Biochemist: How does the starting design, a 68-residue minibinder, sit on this transglutaminase-like domain-containing protein from Bacillales?

Target: MKASQSVIDIWKRFDDFPMETLTKAWYSQIASVNKQRTVDLMKLHREEYGTSGNCFDLAIWLINEFRENKLQAYAVFTPHFHVAVVVIDDEGYKYLCDLGDQWVQPILIDREHEEYTEEFVEGFFPGAQIKLTTQLENLIVTYRRPSGKESNQSFNLTPVSDSELIAAGEKTQRNITSPLVEKRLFMDDQVGHWEFDNYKSFISRNTGREIEDQLSGIEEWANRISRVSGINEAVVLRALEVYSR

Starting design: VSAFFRLYRQLRQFLFDLGFDSAEMRRLGVPPDFFDPEEVRRLIRYLADKFRRYGGRFRRFLDLFERQ

Predicted starting complex, target first:
């Protein structure tokens, strides 16, 4: 179920990238045009401020990295405004790359590959097992927690055009609805998941979810988020101020 | 931030208190970045029926959203 090395080498460039809605709130205060950021602009912002992006930003960025390295890649949507990337490796096999959902690694989705299985597998998502189910043009991803709690997500495997992807991304840039940061934590014995969502935070591990203590104010939250995510603290603070208005 | 967006955050906060993380909320149709108000109303009606113990709480959310 693991991707080929050519796919993994590119995926790993994003290991320290959070998925976050803070950059769009901050950028909305300095942009003269309400557009989807280009990859070059996202790279400039990350170098200067440590920013990342939401699931659409990350999908656009990841597709660019694959294509610059001679791999075909395209977006796939869910019905609930989520996006992942399908990449075709140098042997012609397809992999699902869900950077916006903070997966550990891409997963094989090509049924013709001898390693393809529809059994539950580990090591692809922090604190959960993954099962794939193919249903016509859809791929159903089932997430199973150690508690036995399950949820699922259906990807339409029909390739999304670049223009459709950019248009969808622009819609999400205009909506300042929830301050969210998700970050993979590479620990000695597992990959954990840190999440900040509207002034609550937790860590998910193989043992379950651990709610973190409330902080006393926006400045302490900006410091905590900055230290976990690597986003410049002043940028985080500005973004949180936008959400509080 | 509009009164509708504040109410949407309160709904997400309630789902968090029920044990849903942001990704699970998205899979339910309650994403952090983009939403359609009519889809949210349909979802609240669905949740009120499915989680009868909290049905009154979800119906109060529906009433508040419909006034927006």
């Amino acid at each position: 179920m693991k991707a080929s090395q050519s796919v993994i080498d590119i995926w790993k460039r994003f290991d320290d990238f959070p998925m976050e809605t803070l950059t769009k709130a901050w950028y909305s205060q300095i942009a003269s045009v309400n557009k989807q950021r280009t990859v070059d602009l996202m790279k400039l912002h990350r170098e200067e401020y440590g920013t990342s992006g939401n699931c659409f930003d990350l999908a656009i960025w990841l597709i660019n990295e694959f294509r610059e390295n001679k791999l075909q890649a395209y977006a796939v949507f869910t019905p609930h405004f989520h996006v992942a990337v399908v990449v075709i490796d140098d042997e012609g096999y397809k992999y699902l790359c869900d950077l916006g959902d903070q997966w550990v690694q891409p997963i094989l989705i090509d049924r013709e590959h001898e390693e393809y299985t529809e059994e539950f597998v580990e090591g692809f998502f922090p604190g959960a097992q993954i099962k794939l189910t193919t249903q016509l043009e859809n791929l159903i991803v089932t997430y199973r927690r150690p508690s036995g709690k399950e949820s699922n997500q259906s990807f339409n495997l029909t390739p999304v055009s670049d223009s459709e992807l950019i248009a969808a991304g622009e819609k999400t840039q205009r909506n300042i609805t929830s301050p969210l940061v998700e970050k993979r934590l590479f620990m000695d014995d597992q990959v954990g998941h840190w999440e900040f969502d509207n002034y609550k935070s937790f860590i998910s591990r193989n043992t379950g979810r651990e709610i973190e203590d409330q902080l006393s104010g926006i400045e302490e939250w900006a410091n905590r988020i900055s230290r976990v995510s690597g986003i410049n603290e002043a940028v985080v603070l500005r973004a949180l101020e936008v959400y509080s208005r | 931030v509009s009164a509708f967006f504040r109410l949407y955050r309160q709904l997400r906060q309630f789902l968090f208190d029920l044990g849903f993380d942001s990704a699970e909320m998205r899979r339910l149709g309650v994403p952090p970045d983009f939403f359609d108000p009519e889809e949210v109303r349909r979802l609240i009606r669905y949740l009120a029926d499915k989680f009868r113990r909290y049905g009154g709480r979800f119906r109060r959310f529906l009433d508040l959203f419909e006034r927006q």

Structural biologist: All the structures and outcomes here come from computed models, not measurements. The binder's first helix places Phe5 and Arg9 against target Thr177, and Phe16 against target Lys200 and Phe202. After a turn through Gly19, its second helix sets Ser22 beside target Glu182 and Glu195, while Arg26 and Arg27 pair with target Asp101. The following loop reaches target Phe81. This is our working design unless a candidate improves on it.

Biochemist: Characterise the binding outcome of R9E.

Structural biologist: Predicted binding is impaired. Binder Arg9 hydrogen-bonds to the backbone of target Ile176, Thr177 and Tyr243. Glutamate bonds to target Ser178 and Asn198 instead, and probably fails to replace arginine because it is shorter and cannot donate the same hydrogen bonds.

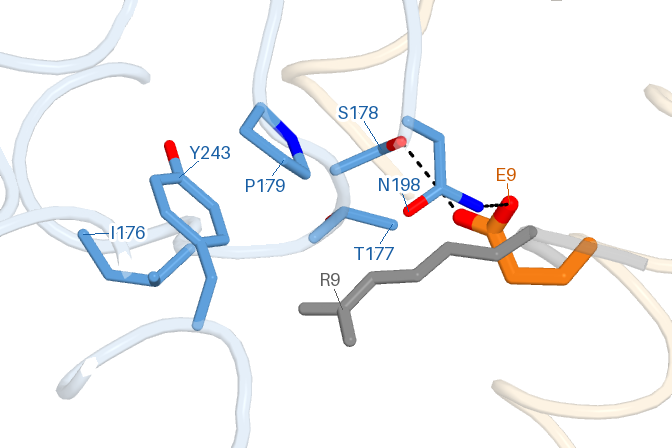
R9E, with the old side chain gray, the new one orange and target residues, including Thr177 and Tyr243, blue. Dashes in these pictures mark polar contacts in a single prediction; some don't hold up in repeat predictions, and the text doesn't count them.

Biochemist: If the working design acquires R9H+R27T, which way does binding move?

Structural biologist: Downward, the models suggest. Binder His9 also gives up those backbone bonds, while Thr27 loses arginine's salt bridge to target Asp101 and its contact with Tyr143. Either shortening could be responsible.

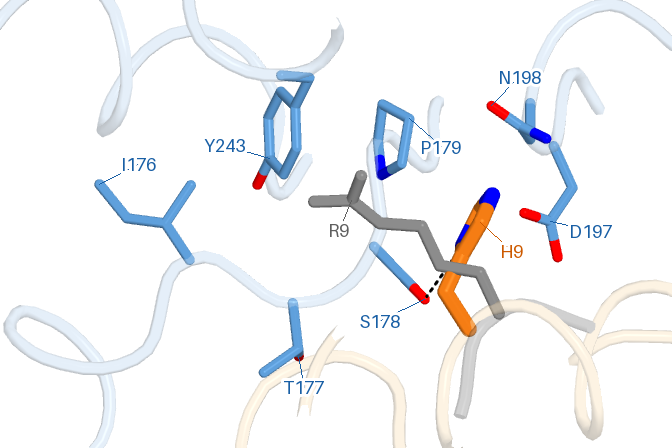
R9H with target Thr177, Ser178, Asn198 and Tyr243.

Biochemist: Is binding impaired by R26Q?

Structural biologist: No, it's predicted to be preserved. Glutamine loses the salt bridge to target Asp101, but still rests against target His82 and gains a hydrogen bond to Gln153, which may compensate. With no clear gain, the binder keeps Arg26.

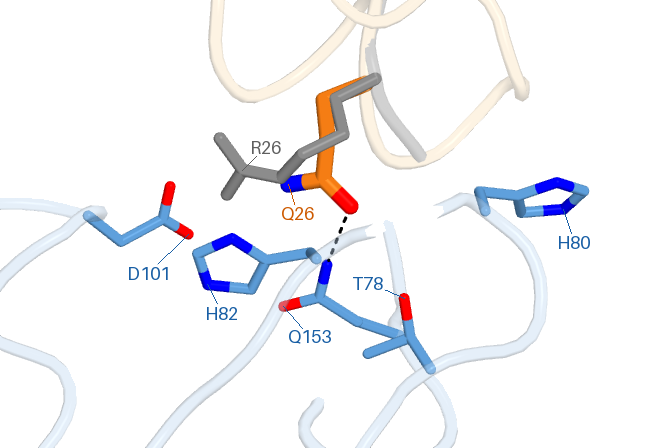
R26Q with target His82, Asp101 and Gln153.

Biochemist: How would binding shift with V1E+S22E?

Structural biologist: It's expected to weaken sharply, and no reliable bound arrangement emerges. Binder Val1 has no steady contact in the working design, whereas Ser22 hydrogen-bonds to target Glu182 and Glu195. A larger, acidic residue there could bring crowding and repulsion, though this candidate doesn't separate the changes.

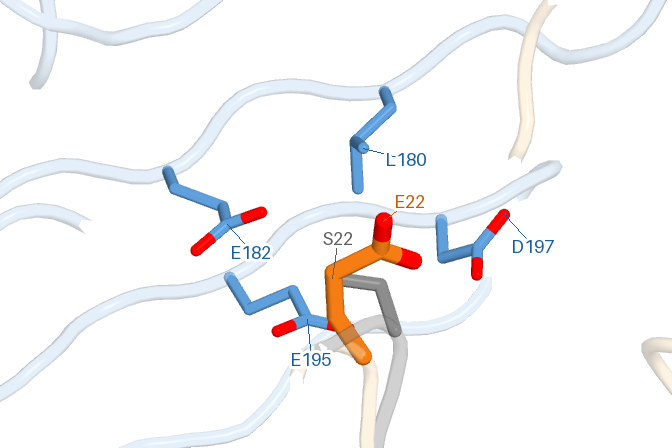
S22E laid onto the earlier design's pose, with target Leu180, Glu182 and Glu195.

Biochemist: Would ordering E24I+F34P give me a better binder?

Structural biologist: No, a far worse one by prediction, with its placement uncertain. The changes remove the charge that pairs with target Lys149 and the ring that lies against target Phe81 and Lys171. Proline might also distort the binder's loop, but the blame can't be apportioned.

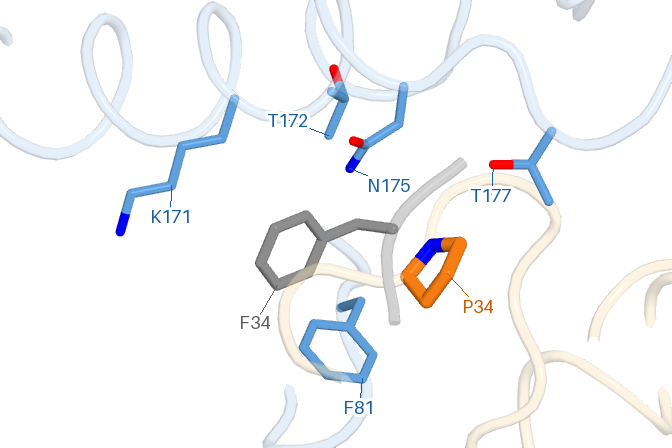
F34P with target Phe81, Lys171 and Thr177.

Biochemist: Does G19T+S22L make this a better or a worse binder?

Structural biologist: A much worse one in the models, which can't settle on where it sits. Binder Gly19 bonds through its backbone to target Lys149, in a turn that may need glycine's flexibility. Leucine at binder position 22 would put a bulky, nonpolar group beside two target glutamates. Either change could be the trouble.

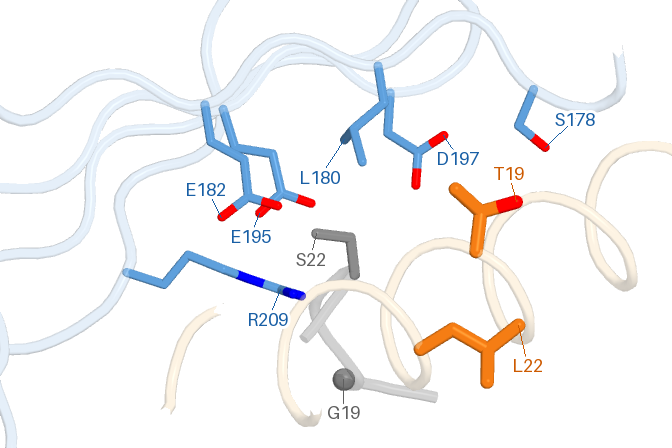
S22L and G19T laid onto the earlier design's pose, with target Leu180, Glu182, Glu195 and Arg209.

Biochemist: What is the binding outcome of E24F?

Structural biologist: Impaired binding, as modelled. In the binder's second helix, phenylalanine lies against target Lys149 and Ser151, but that packing apparently doesn't repay glutamate's lost salt bridge to the lysine. The earlier candidate with isoleucine here removes the same charge.

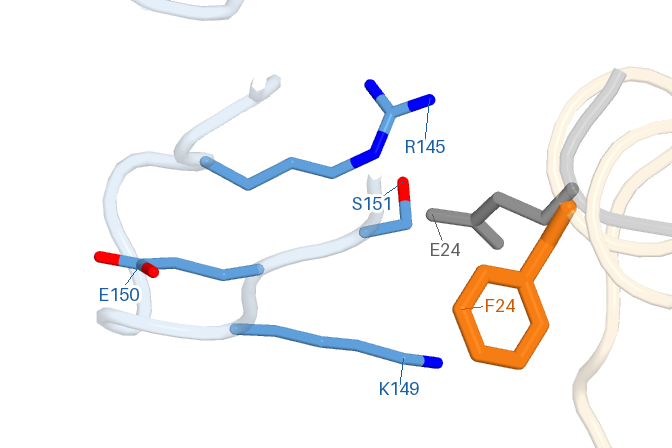
E24F with target Arg145, Lys149 and Ser151.

Biochemist: Suppose the working design takes on F34A. Where does binding go?

Structural biologist: Probably nowhere; the prediction stays flat. Alanine in this binder loop still touches target Phe81, though it no longer reaches Lys171, so the aromatic ring seems dispensable. That suggests the earlier proline candidate suffers from something more than losing the ring. The binder keeps Phe34.

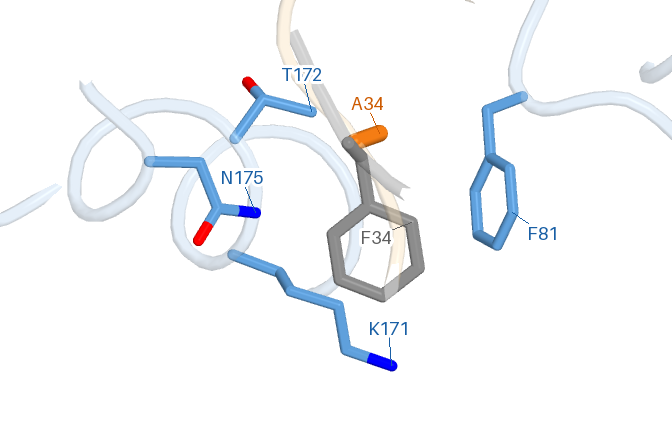
F34A with target Phe81 and Lys171.

Biochemist: Does D21R impair binding?

Structural biologist: No, computed binding is about the same. Binder Asp21, just before the second helix, forms a salt bridge with target Arg145 but also lies near the like charge of target Glu195. Reversing its charge removes both an attraction and a repulsion, which may cancel, and contact with target Phe202 persists. The change isn't carried forward.

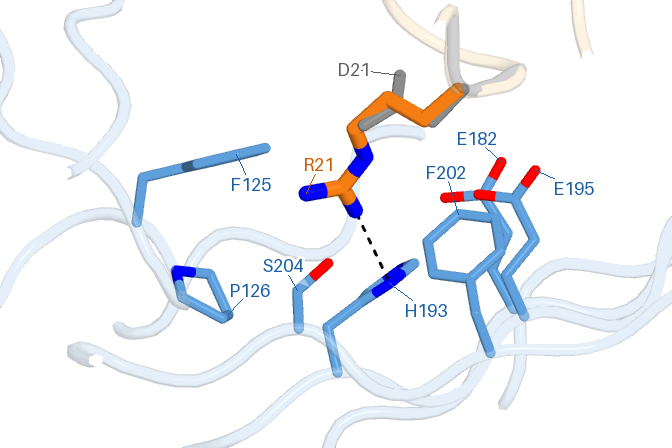
D21R with target Glu182, Glu195 and Phe202.

Biochemist: How would binding respond to F5Q+F35N?

Structural biologist: It's predicted to strengthen. Both binder phenylalanines lean on the target loop around Thr177. In their place, Gln5 keeps that contact and hydrogen-bonds to the backbone of target Ile176, while binder Asn35 bonds to target Asn175. Amides seem to suit this loop's polar groups better than rings do, though this candidate alone can't divide the credit. Both changes enter the working design.

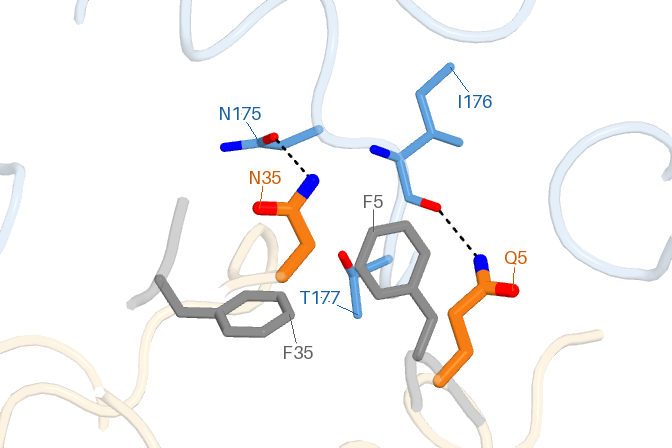
F5Q and F35N with target Asn175, Ile176 and Thr177.

Biochemist: Would D21S+P32Y give me a better binder than I have now?

Structural biologist: No, the prediction is a worse one. Binder Ser21 stays against target Phe202 but loses the salt bridge to Arg145. In the binder's loop, Pro32 makes a backbone hydrogen bond with target Ser178; tyrosine gives that up and reaches toward target Met19, Thr21 and Asn54. Since position 21 tolerates arginine, I suspect the tyrosine, but it isn't tested alone.

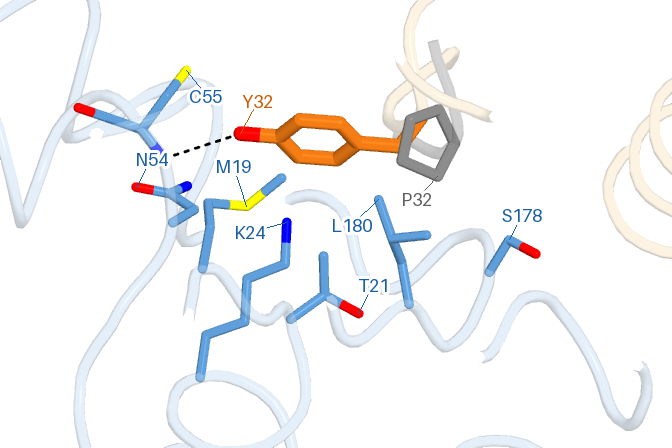
P32Y with target Met19, Thr21, Asn54, Ser178 and Leu180.

Biochemist: Is the binder better or worse with R9K+A23V?

Structural biologist: Worse, by prediction. Binder Lys9 keeps the positive charge and contact with target Asn198, but loses the bonds to the backbone of target Thr177 and Tyr243. Binder Ala23 only grazes target Asp101; valine meets target Phe125, and binder Arg27 loses its salt bridge. Both changes may matter, although every replacement of Arg9 so far forfeits its backbone bonds.

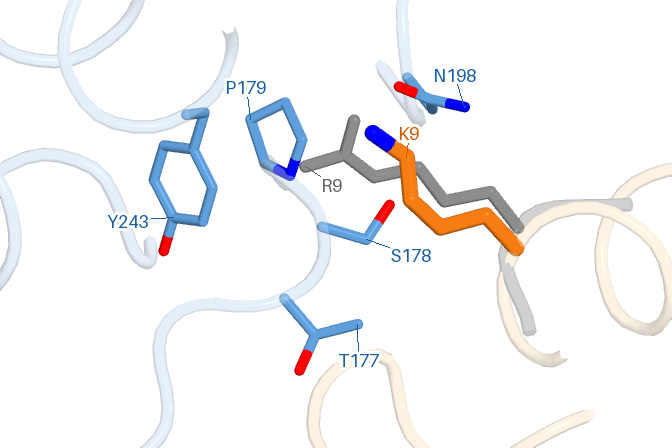
R9K with target Thr177, Asn198 and Tyr243.

Biochemist: Characterise the outcome of G19Y.

Structural biologist: Modelled binding is severely impaired, with no dependable placement. In the working design, the backbone of binder Gly19 bonds to target Lys149 and Arg209. Tyrosine may not fit there, or may resist the shape of the turn. Either reading also fits the earlier threonine candidate, and here the change stands alone.

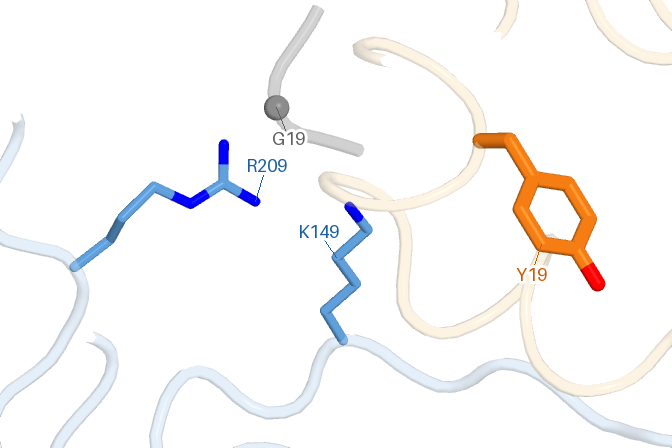
G19Y laid onto the earlier design's pose, with target Lys149 and Arg209.

Biochemist: If the working design acquires Q5F, which direction does binding move?

Structural biologist: Most likely downward, according to the models. Restoring phenylalanine removes the hydrogen bond to the backbone of target Ile176, and the ring hardly reaches Thr177. This isolates binder Gln5 as useful when Asn35 is present, probably through that bond. It doesn't tell us what Asn35 contributes.

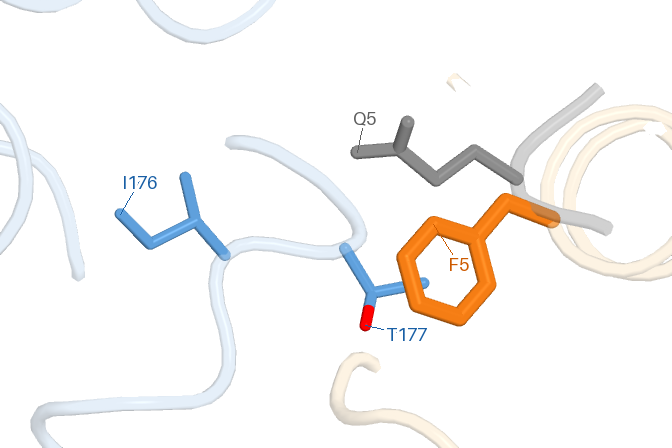
Q5F with target Ile176 and Thr177.

Biochemist: Is binding impaired by R12K+Q13N?

Structural biologist: Yes, it's predicted to be. On the binder's first helix, Lys12 keeps the salt bridge to target Asp197 and adds a bond to Ser178. Binder Asn13, one carbon shorter than glutamine, loses the hydrogen bond to target Lys200 and only brushes it. Lost reach is a plausible cause, but the lysine can't be cleared.

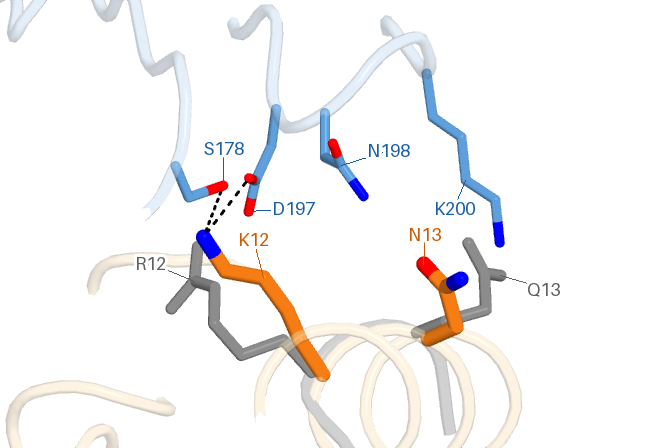
R12K and Q13N with target Ser178, Asp197, Asn198 and Lys200.

Biochemist: How would binding shift if the binder took on S22A?

Structural biologist: It's expected to strengthen. Alanine keeps the contact with target Leu180 and the backbone bond to Glu195, while dropping serine's side-chain bonds to Glu182 and Glu195. The contacts don't explain the gain. Alanine may stabilise the binder's helix or cost less to bury, while staying small, unlike glutamate or leucine. The working design now includes Ala22.

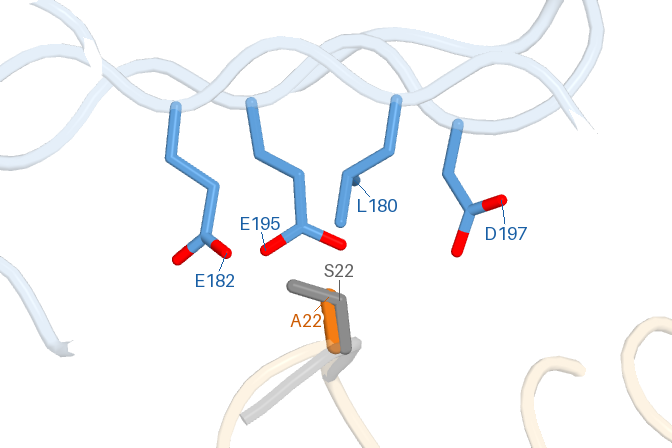
S22A with target Leu180, Glu182 and Glu195.

Biochemist: Would ordering R27A get me a better binder?

Structural biologist: No, a worse one, as computed. Binder Arg27 pairs with target Asp101, hydrogen-bonds to Ser151 and lies along Tyr143, Asn152 and Gln153. Alanine retains only the Gln153 contact. Length and charge both seem useful here, which agrees with the earlier threonine candidate.

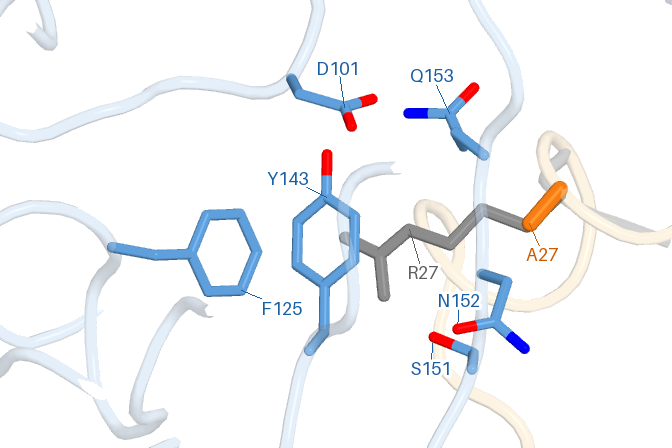
R27A with target Asp101, Tyr143, Ser151 and Gln153.

Biochemist: Does V1M+L47A make a better or a worse binder?

Structural biologist: A worse one in the models. In the working design, binder Val1 rests against target Ser244 and Arg245; methionine keeps only the backbone bond to Arg245. Binder position 47, in the third helix, has no lasting target contact as leucine or alanine, so any effect there is probably on the fold. The two effects can't be separated.

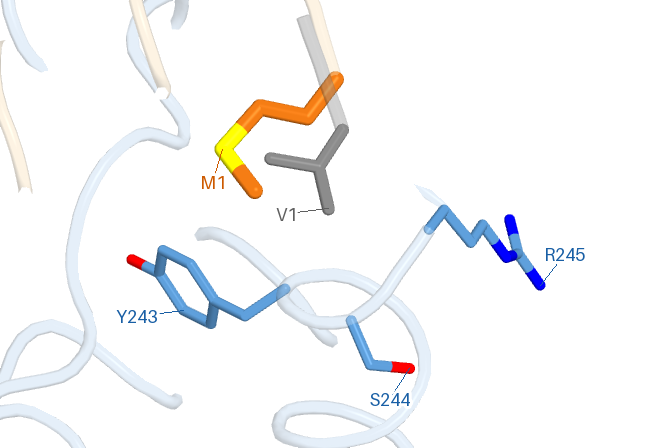
V1M with target Tyr243, Ser244 and Arg245.

Biochemist: Which design is best overall?

Structural biologist: The one carrying F5Q+S22A+F35N. It's predicted to bind far better than the start, and its interface is modelled with confidence.

Final design: VSAFQRLYRQLRQFLFDLGFDAAEMRRLGVPPDFNDPEEVRRLIRYLADKFRRYGGRFRRFLDLFERQ

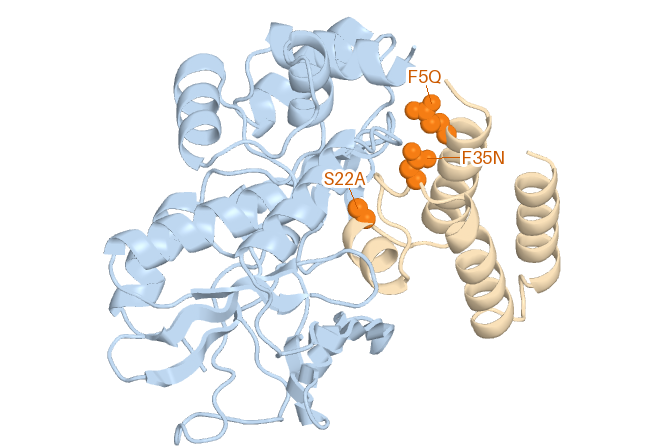
The whole final complex, with the target pale blue, the binder pale orange and the side chains that differ from the start as orange spheres.

Biochemist: So what does this target want from a binder?

Structural biologist: The predictions favor polar side chains long enough to reach their partners. On the binder's first helix, that means Gln5 and Arg9 bonding to the target backbone at Ile176, Thr177 and Tyr243, and probably Gln13 reaching target Lys200. Binder Arg12 pairs with target Asp197, and binder Phe16 covers target Phe202, though neither is tested alone.

At the turn and second helix, they favor glycine at binder position 19, a small residue at 22, preferably alanine, an acid at 24 for target Lys149, and arginine at 27 for target Asp101. In the binder's following loop, Pro32 and Asn35 look suitable, on the evidence of paired changes only. Binder positions 21, 26 and 34 each tolerate a substitution without gain.

They argue against adding bulk at binder positions 19 or 22, shortening Arg9 or Arg27, and trading the polar contacts at 5 or 24 for an aromatic ring.